Q: The target is UPF0201 protein DRJ62_00215 from Thermoprotei, with the sequence: MKIRVEAEVRPTEDEDKVKAAVLNIITPSNITFEEREGRRLLIAEASNPEALEKLRWRLRLRQILDTARAVMSSSSSGDRVIFYLHKQAAFMGVVTFCTFEEESPLGAIKVEISGANADDVIDWLAPPTFKGKPIFEREPPR

The starting minibinder is: MSLLEIIFELLKNIKPIDDEDINLAEKLYKKIIKDDDDDDSEDKKFKKALKIVDKVIEKKEKKYQ

This is the structural model for those sequences.
């Protein structure tokens, strides 16, 4: 499994706050900053599903499993799941999905999970629910 | 947290924030309160705050272009 998270640090944003927003969602093993054509980009990476436990817990805390499942399913293919989170919401510890990266004027947090079956990743993160409760809890995919 | 409190916490992340930005946020907030139900879920309330703040940021970033 490979986890890659990207977030632009816009000129009106504090780099430390963008980093804090990402850390509210995942526990990366590596964080780097890159400059590309005048854009500053935070890149966070991990290779294990334990890095996603904060995200997994927050989806249950706010009871948004059905929304998360729908969004992740719409953007998945084979062994890849890609979704976008509202950057400022993440700073406050809230998972809020964006339909596309530019939905927020500051850009979004792009999360890419690859190298594992997309359906298995989605079932682990956001299982289907009955009466607001997940109908199963699976082990993280390897 | 109230809708207004969420809006102001989100605005604190933007540098620099000026009186024009605050006035726009307050105007949009007053419109939302007038036209909407207070029974909104926490998630729906948070999404309303995000829309207001995104609008303020959008206008602010146009000033810098």
């Amino acid at each position: 499994m490979k986890i890659r998270v990207e977030a632009e640090v816009r000129p009106t944003e504090d780099e430390d706050k963008v980093k804090a927003a990402v850390l509210n969602i995942i526990t990366p093993s590596n964080i780097t900053f890159e400059e590309r054509e005048g854009r500053r980009l935070l890149i966070a990476e991990a290779s294990n599903p334990e890095a996603l436990e904060k995200l997994r817990w927050r989806l249950r805390l706010r009871q948004i499993l059905d929304t998360a499942r729908a969004v992740m399913s719409s953007s998945s293919s084979g062994d890849r799941v890609i979704f976008y989170l509202h950057k400022q919401a993440a700073f406050m510890g809230v998972v809020t999905f964006c339909t596309f990266e530019e939905e927020s004027p500051l850009g979004a947090i792009k999360v890419e999970i690859s190298g594992a079956n997309a359906d298995d990743v989605i079932d682990w993160l956001a299982p289907p629910t009955f009466k607001g409760k997940p109908i199963f809890e699976r082990e993280p995919p390897r | 947290m109230s809708l207004l409190e969420i809006i102001f916490e989100l605005l604190k992340n933007i540098k620099p924030i000026d009186d024009e930005d605050i006035n726009l946020a307050e105007k949009l907030y007053k419109k939302i309160i007038k036209d909407d139900d207070d029974d909104d879920s926490e998630d729906k309330k948070f999404k309303k705050a995000l829309k207001i703040v995104d609008k303020v940021i959008e206008k602010k970033e146009k000033k810098y272009q």

A: All structures and binding effects discussed here are computed predictions, not measurements.

Q: The first mutant changes the binder's E to V at position 9, in helix 1. The starting design, our first parent, has no reliable docking position, so the glutamate has no known partner. Does this improve predicted binding, or is it a liability?

A: Neither; it's about neutral. The binder remains unplaced, and the parent stays.

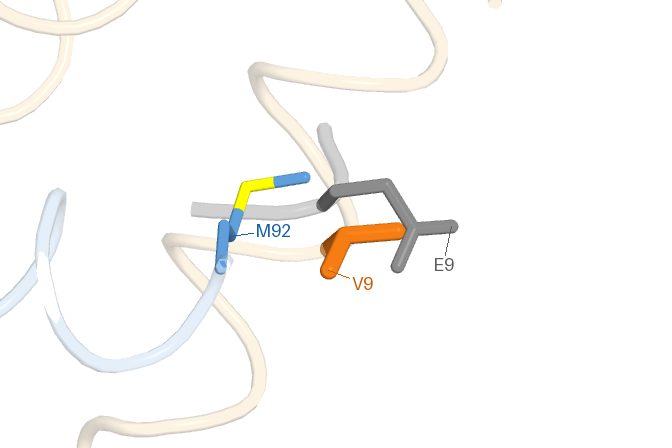
E to V at position 9 near target M92, with the old side chain gray, the new one orange and target residues blue. Dashes in these pictures mark polar contacts in a single prediction; some don't hold up in repeat predictions, and the text doesn't count them.

Q: Compare E to Q at position 61, in helix 3, with the parent. Which is predicted to bind more tightly?

A: They look equivalent. Removing this charge does not settle the binder on the target.

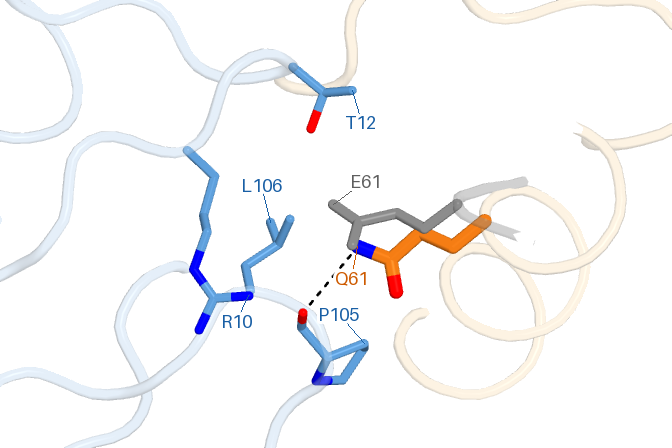
E to Q at position 61, with target R10, T12, P105 and L106.

Q: Does E to D at position 9 strengthen or weaken the modelled complex?

A: It does neither. A shorter acid, like valine before it, leaves the docking uncertain.

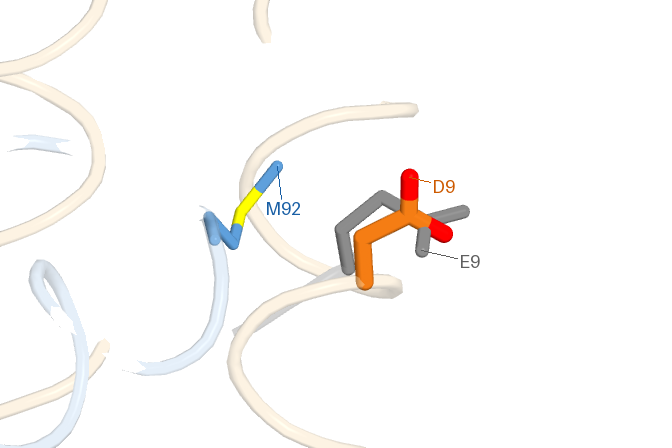
E to D at position 9, with target M92.

Q: How does K to R at position 15, in the loop after helix 1, compare with the parent in predicted affinity?

A: It matches closely. The positive charge is preserved, and no dependable interface appears.

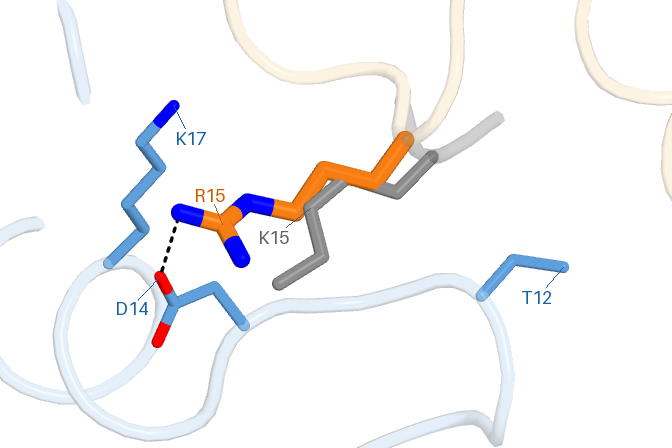
K to R at position 15, with target T12, D14 and K17.

Q: Would K to R at position 51, in helix 3, disrupt binding?

A: No, predicted binding looks undisturbed, though the placement is still unresolved. The parent stays.

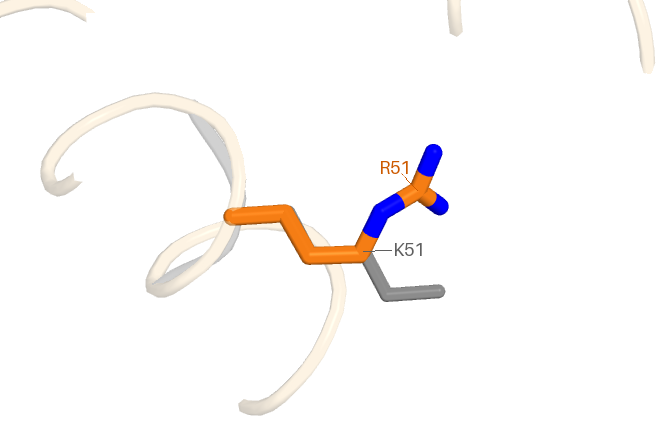
K to R at position 51, with no target residue close enough to draw.

Q: State how L to R at position 10, in helix 1, with E to Q at position 42, in helix 3, alters the interaction.

A: The predicted interaction is diminished, and both are dropped. Replacing a hydrophobic residue with a charged one may be costly, but there are no trustworthy contacts to confirm that.

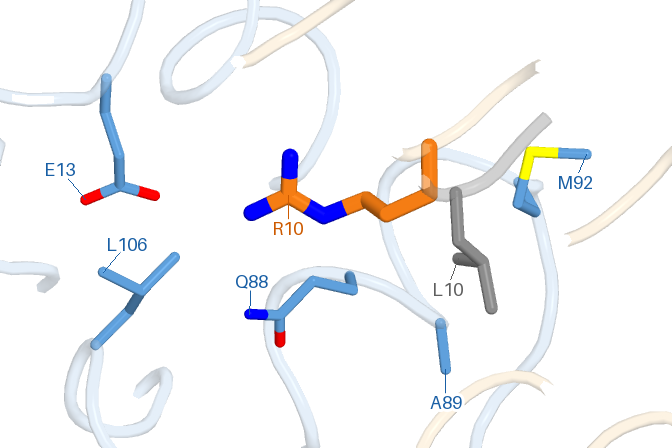
L to R at position 10, with target Q88, A89 and M92.

Q: Next come L to V at position 10, D to G at position 43 and E to M at position 61, the last two in helix 3. Improvement or liability?

A: Neither; the set is predicted to be neutral and is not kept. With the binder still adrift, this says little about each position.

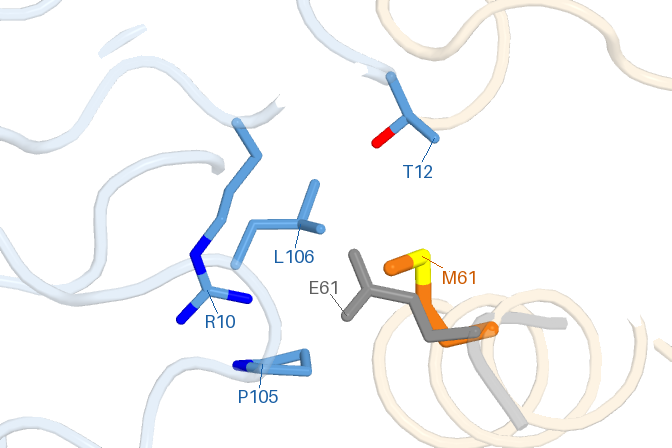
E to M at position 61, with target R10, T12, P105 and L106.

Q: Which binds more tightly, the parent or a mutant with I to Q at position 14, in the loop, and E to D at position 61?

A: They look equivalent in the predictions. Neither docks convincingly, so the parent stays.

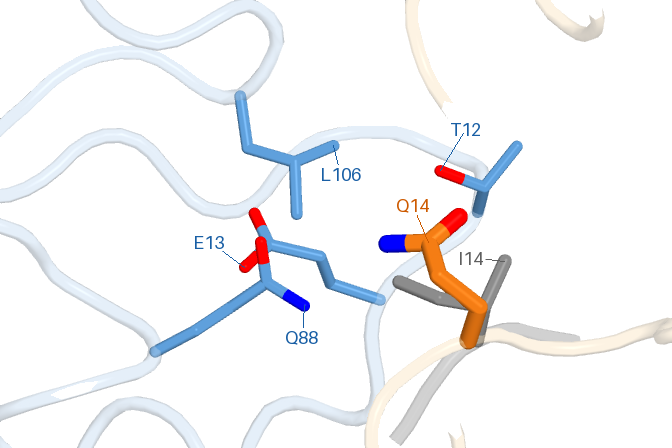
I to Q at position 14, with target T12, E13, Q88 and L106.

Q: Do E to M at position 9, I to S at position 14 and L to S at position 50, in helix 3, strengthen or weaken the complex?

A: They are predicted to weaken it and are dropped. The serines remove hydrophobic surface that might serve folding or binding, though no individual substitution can be blamed.

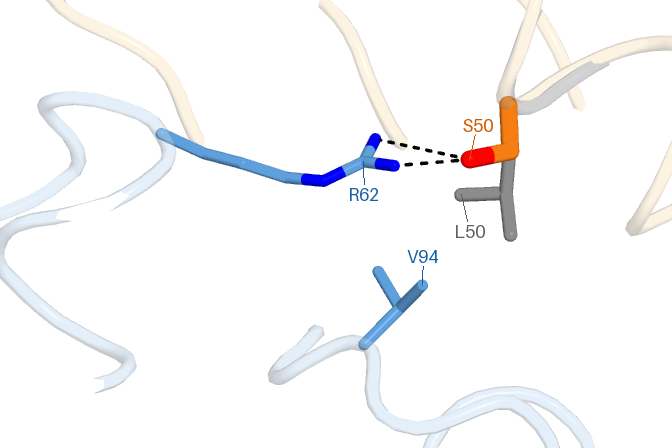
L to S at position 50, with the old binder laid onto the new pose, beside target R62 and V94.

Q: How does a mutant with L to A at position 10, K to E at position 47, in helix 3, and L to R at position 50 compare?

A: It falls short of the parent in predicted affinity and is set aside. Losing both leucines could matter, but the docking is too uncertain to say.

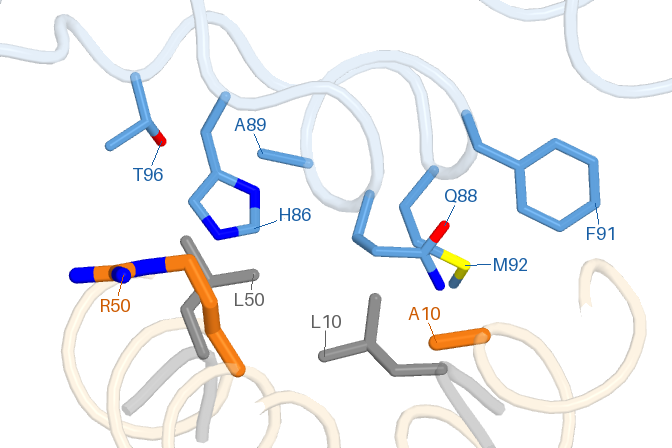
L to A at position 10 and L to R at position 50, with target H86, Q88, M92 and T96.

Q: Would I to F at position 14, where the isoleucine has no established partner, disrupt binding?

A: No, it enhances predicted binding, and this mutant becomes the parent. The binder now has a credible position, with F14 against target Q88 and L106. The broad, nonpolar ring probably covers this patch in a way that isoleucine, glutamine and serine cannot.

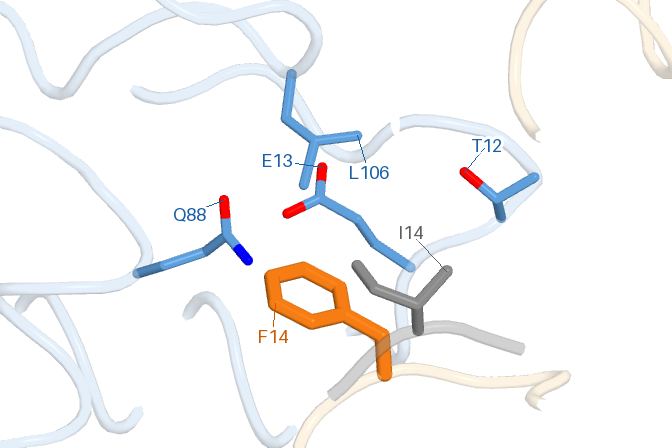
I to F at position 14, with target T12, E13, Q88 and L106.

Q: State the effect of L to M at position 10, E to A at position 58 and K to I at position 60. L10 touches target Q88 and M92. In helix 3, E58 touches target P105, while K60 has no lasting partner.

A: The predicted interaction is enhanced, and all three carry forward. M10 stays against target M92 and hydrogen-bonds through its backbone to target Q88, which binder I57 now also reaches. A58 still meets target P105, and I60 stays clear. Flexible methionine may let helix 1 settle, and alanine may suit the nonpolar proline better than an acid, but the credit is shared.

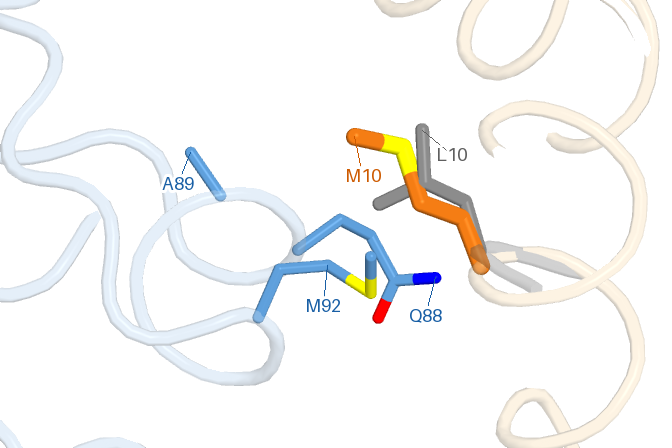
L to M at position 10, with target Q88, A89 and M92.

Q: In helix 3, I57 rests against target Q88, P105 and L106, and Y64 against target T12. Do I to T at position 57 and Y to H at position 64 improve binding, or are they a liability?

A: They improve predicted binding, giving a new parent. T57 hydrogen-bonds to target Q88 while staying against P105 and L106, and H64 still meets target T12. Binder K15 gains a hydrogen bond to the backbone of target P11, and binder N13 shifts from target F91 to Q88. M10 loses its hydrogen bond, and L50 leaves target A89. Threonine's hydroxyl and methyl plausibly suit this mixed polar and nonpolar spot, though histidine may contribute.

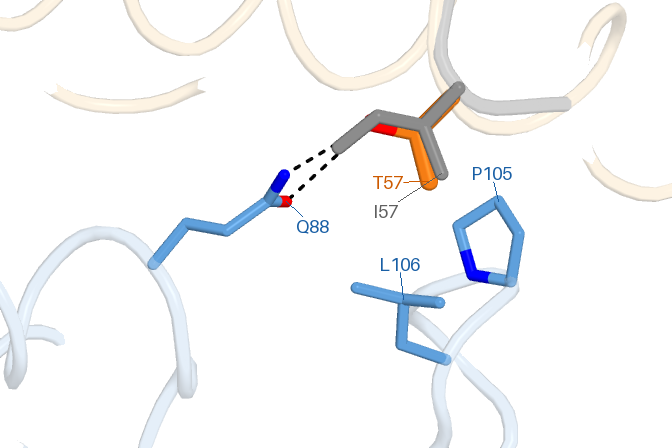
I to T at position 57, with target Q88, P105 and L106.

Q: Binder N13, in helix 1, touches target Q88 and forms a backbone-to-backbone hydrogen bond with target D14. Which binds more tightly, N to I at position 13 or the parent?

A: The mutant does, by prediction, and it takes over as parent. I13 keeps that bond and nestles among target K17, V18, K87, Q88 and F91. Binder M10 regains its hydrogen bond to Q88, although binder F46 slips off target M92. Valine, phenylalanine and the carbon stems of the lysines likely form a greasy pocket that prefers isoleucine to a polar amide.

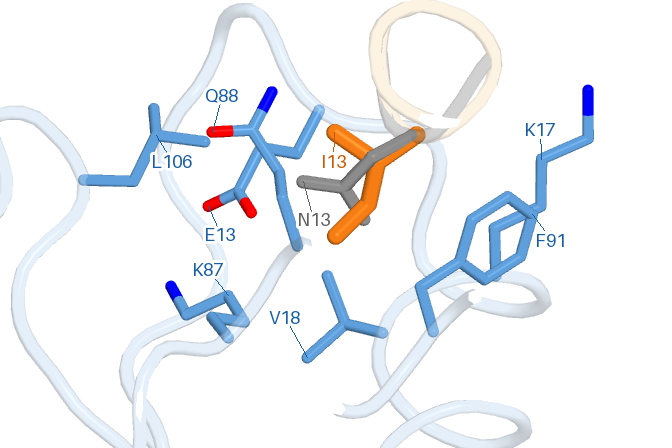
N to I at position 13, with target K17, V18, K87, Q88 and F91.

Q: Consider E to L at position 9, M to A at position 10 and L to Q at position 50. E9 touches target M92, M10 touches target Q88 and M92, and L50 touches target H86 and T96. Is the complex strengthened or weakened?

A: It is predicted to weaken, so the parent stays. L9 and A10 still meet target M92, but A10 holds Q88 only by the backbone bond, and Q50 loses T96. Binder F46 and T57 gain some packing, while M1, A58 and E61 lose contacts. Reduced hydrophobic bulk at 10 and 50 is a plausible cause. Every mutant that replaces L50 fares worse, although none changes it alone.

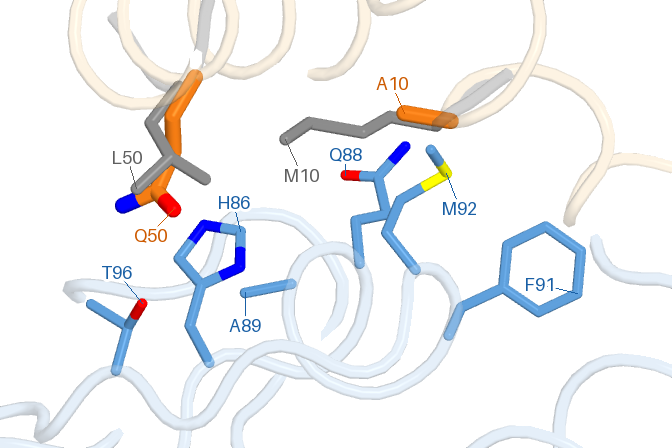
M to A at position 10 and L to Q at position 50, with target H86, Q88, M92 and T96.

Q: How does a mutant with L to M at position 3, D to S at position 36 and K to M at position 47 compare? These sit in helix 1, a loop and helix 3, respectively, and none consistently touches the target.

A: It outperforms the parent in predicted affinity and replaces it. M3 and S36 stay off the target, and M47 only grazes target R62. Removing a positive charge near that arginine might help, but the contacts do not really explain the gain.

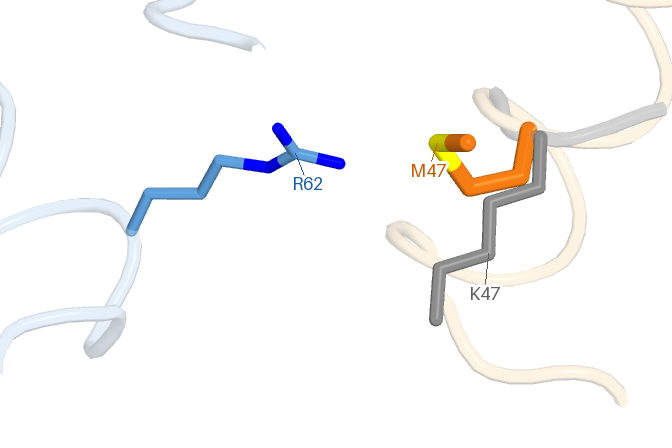
K to M at position 47, with target R62.

Q: Would N to D at position 23, a helix 2 residue with no regular target partner, disrupt binding?

A: No, modelled binding looks undisturbed. The aspartate also sits away from the interface, which probably explains it. The parent stays.

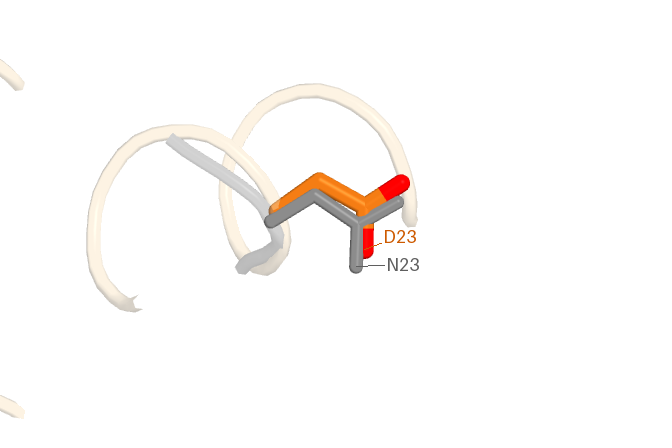
N to D at position 23, with no target residue close enough to draw.

Q: State what I to Y at position 6, I to V at position 17 and N to D at position 23 do together. I6, in helix 1, brushes target M92; the loop residue I17 and N23 have no stable target contacts.

A: The predicted interaction is diminished, and the set is dropped. Y6 likewise just brushes M92, and the others stay clear, so contacts offer no explanation. Since D23 alone is neutral, suspicion falls on positions 6 and 17, perhaps through the binder's own packing.

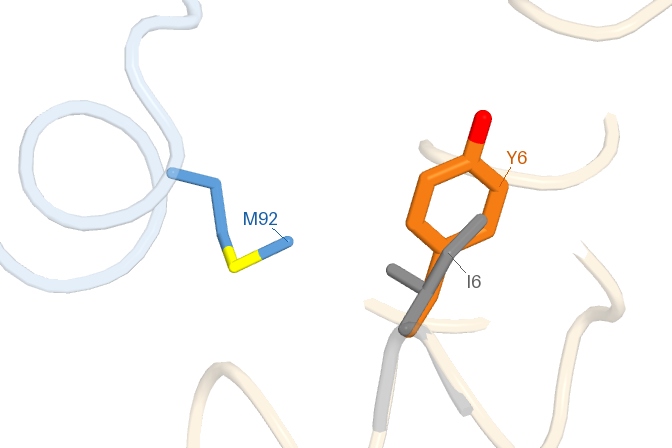
I to Y at position 6, with target M92.

Q: Take K to I at position 12, F to Y at position 14 and E to A at position 61. K12, in helix 1, touches target F91 and has a backbone hydrogen bond to target K17. F14 touches target T12 and L106. E61 forms a salt bridge with target R10, hydrogen-bonds to target T12 and lies against P105 and L106. Improvement or liability?

A: They are a large predicted liability and are dropped. A61 loses all those contacts. I12 touches target K17 and F91 without the hydrogen bond, and Y14 keeps the ring's partners. Binder I13 leaves target F91, and binder K15 gives up its P11 bond and T12 packing while reaching target D14. Losing the glutamate's network is a likely cause, though not isolated. Earlier substitutions at 61 may look neutral because those parents have no settled interface to lose.

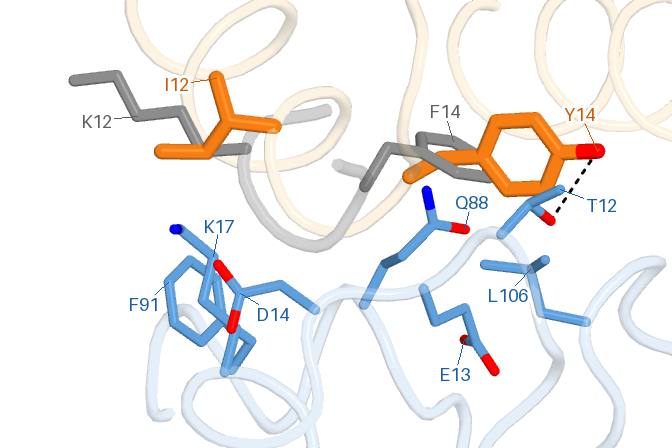
F to Y at position 14 and K to I at position 12, with target T12, K17, F91 and L106.

Q: Which design is best overall?

A: The current parent, with M3, M10, I13, F14, S36, M47, T57, A58, I60 and H64. It is predicted to bind far better than the start, through a confidently modelled interface.

Its sequence is: MSMLEIIFEMLKIFKPIDDEDINLAEKLYKKIIKDSDDDDSEDKKFMKALKIVDKVTAKIEKKHQ

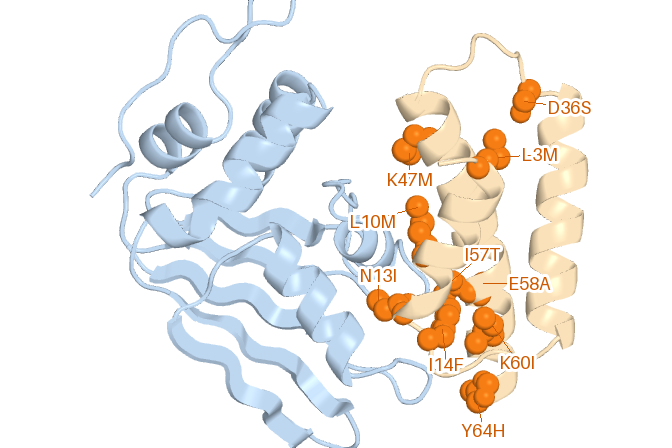
The final complex, with the target pale blue, the binder pale orange and side chains that differ from the start as orange spheres.

Q: What does this target want from a binder?

A: The predictions favor hydrophobic side chains at the end of helix 1 and in the next loop. The clearest cases, each tested alone, are isoleucine at 13, among target V18, K87, Q88 and F91, and phenylalanine at 14, against target T12 and L106. Methionine at 10, phenylalanine at 46 and leucine at 50 extend the cover over target H86, Q88, A89, M92 and V94.

Polar contacts surround this patch. Binder K12, I13 and K15 make backbone hydrogen bonds with target K17, D14 and T12, respectively. Along helix 3, the modelled interface uses acids at 43, 54 and 61 for target R62, H86 and R10, and a small hydroxyl-bearing residue at 57 for target Q88.

On the weaker evidence of combined substitutions, the predictions favor avoiding alanine or arginine at 10, polar or charged residues at 50, and loss of the glutamate at 61 once the interface has formed.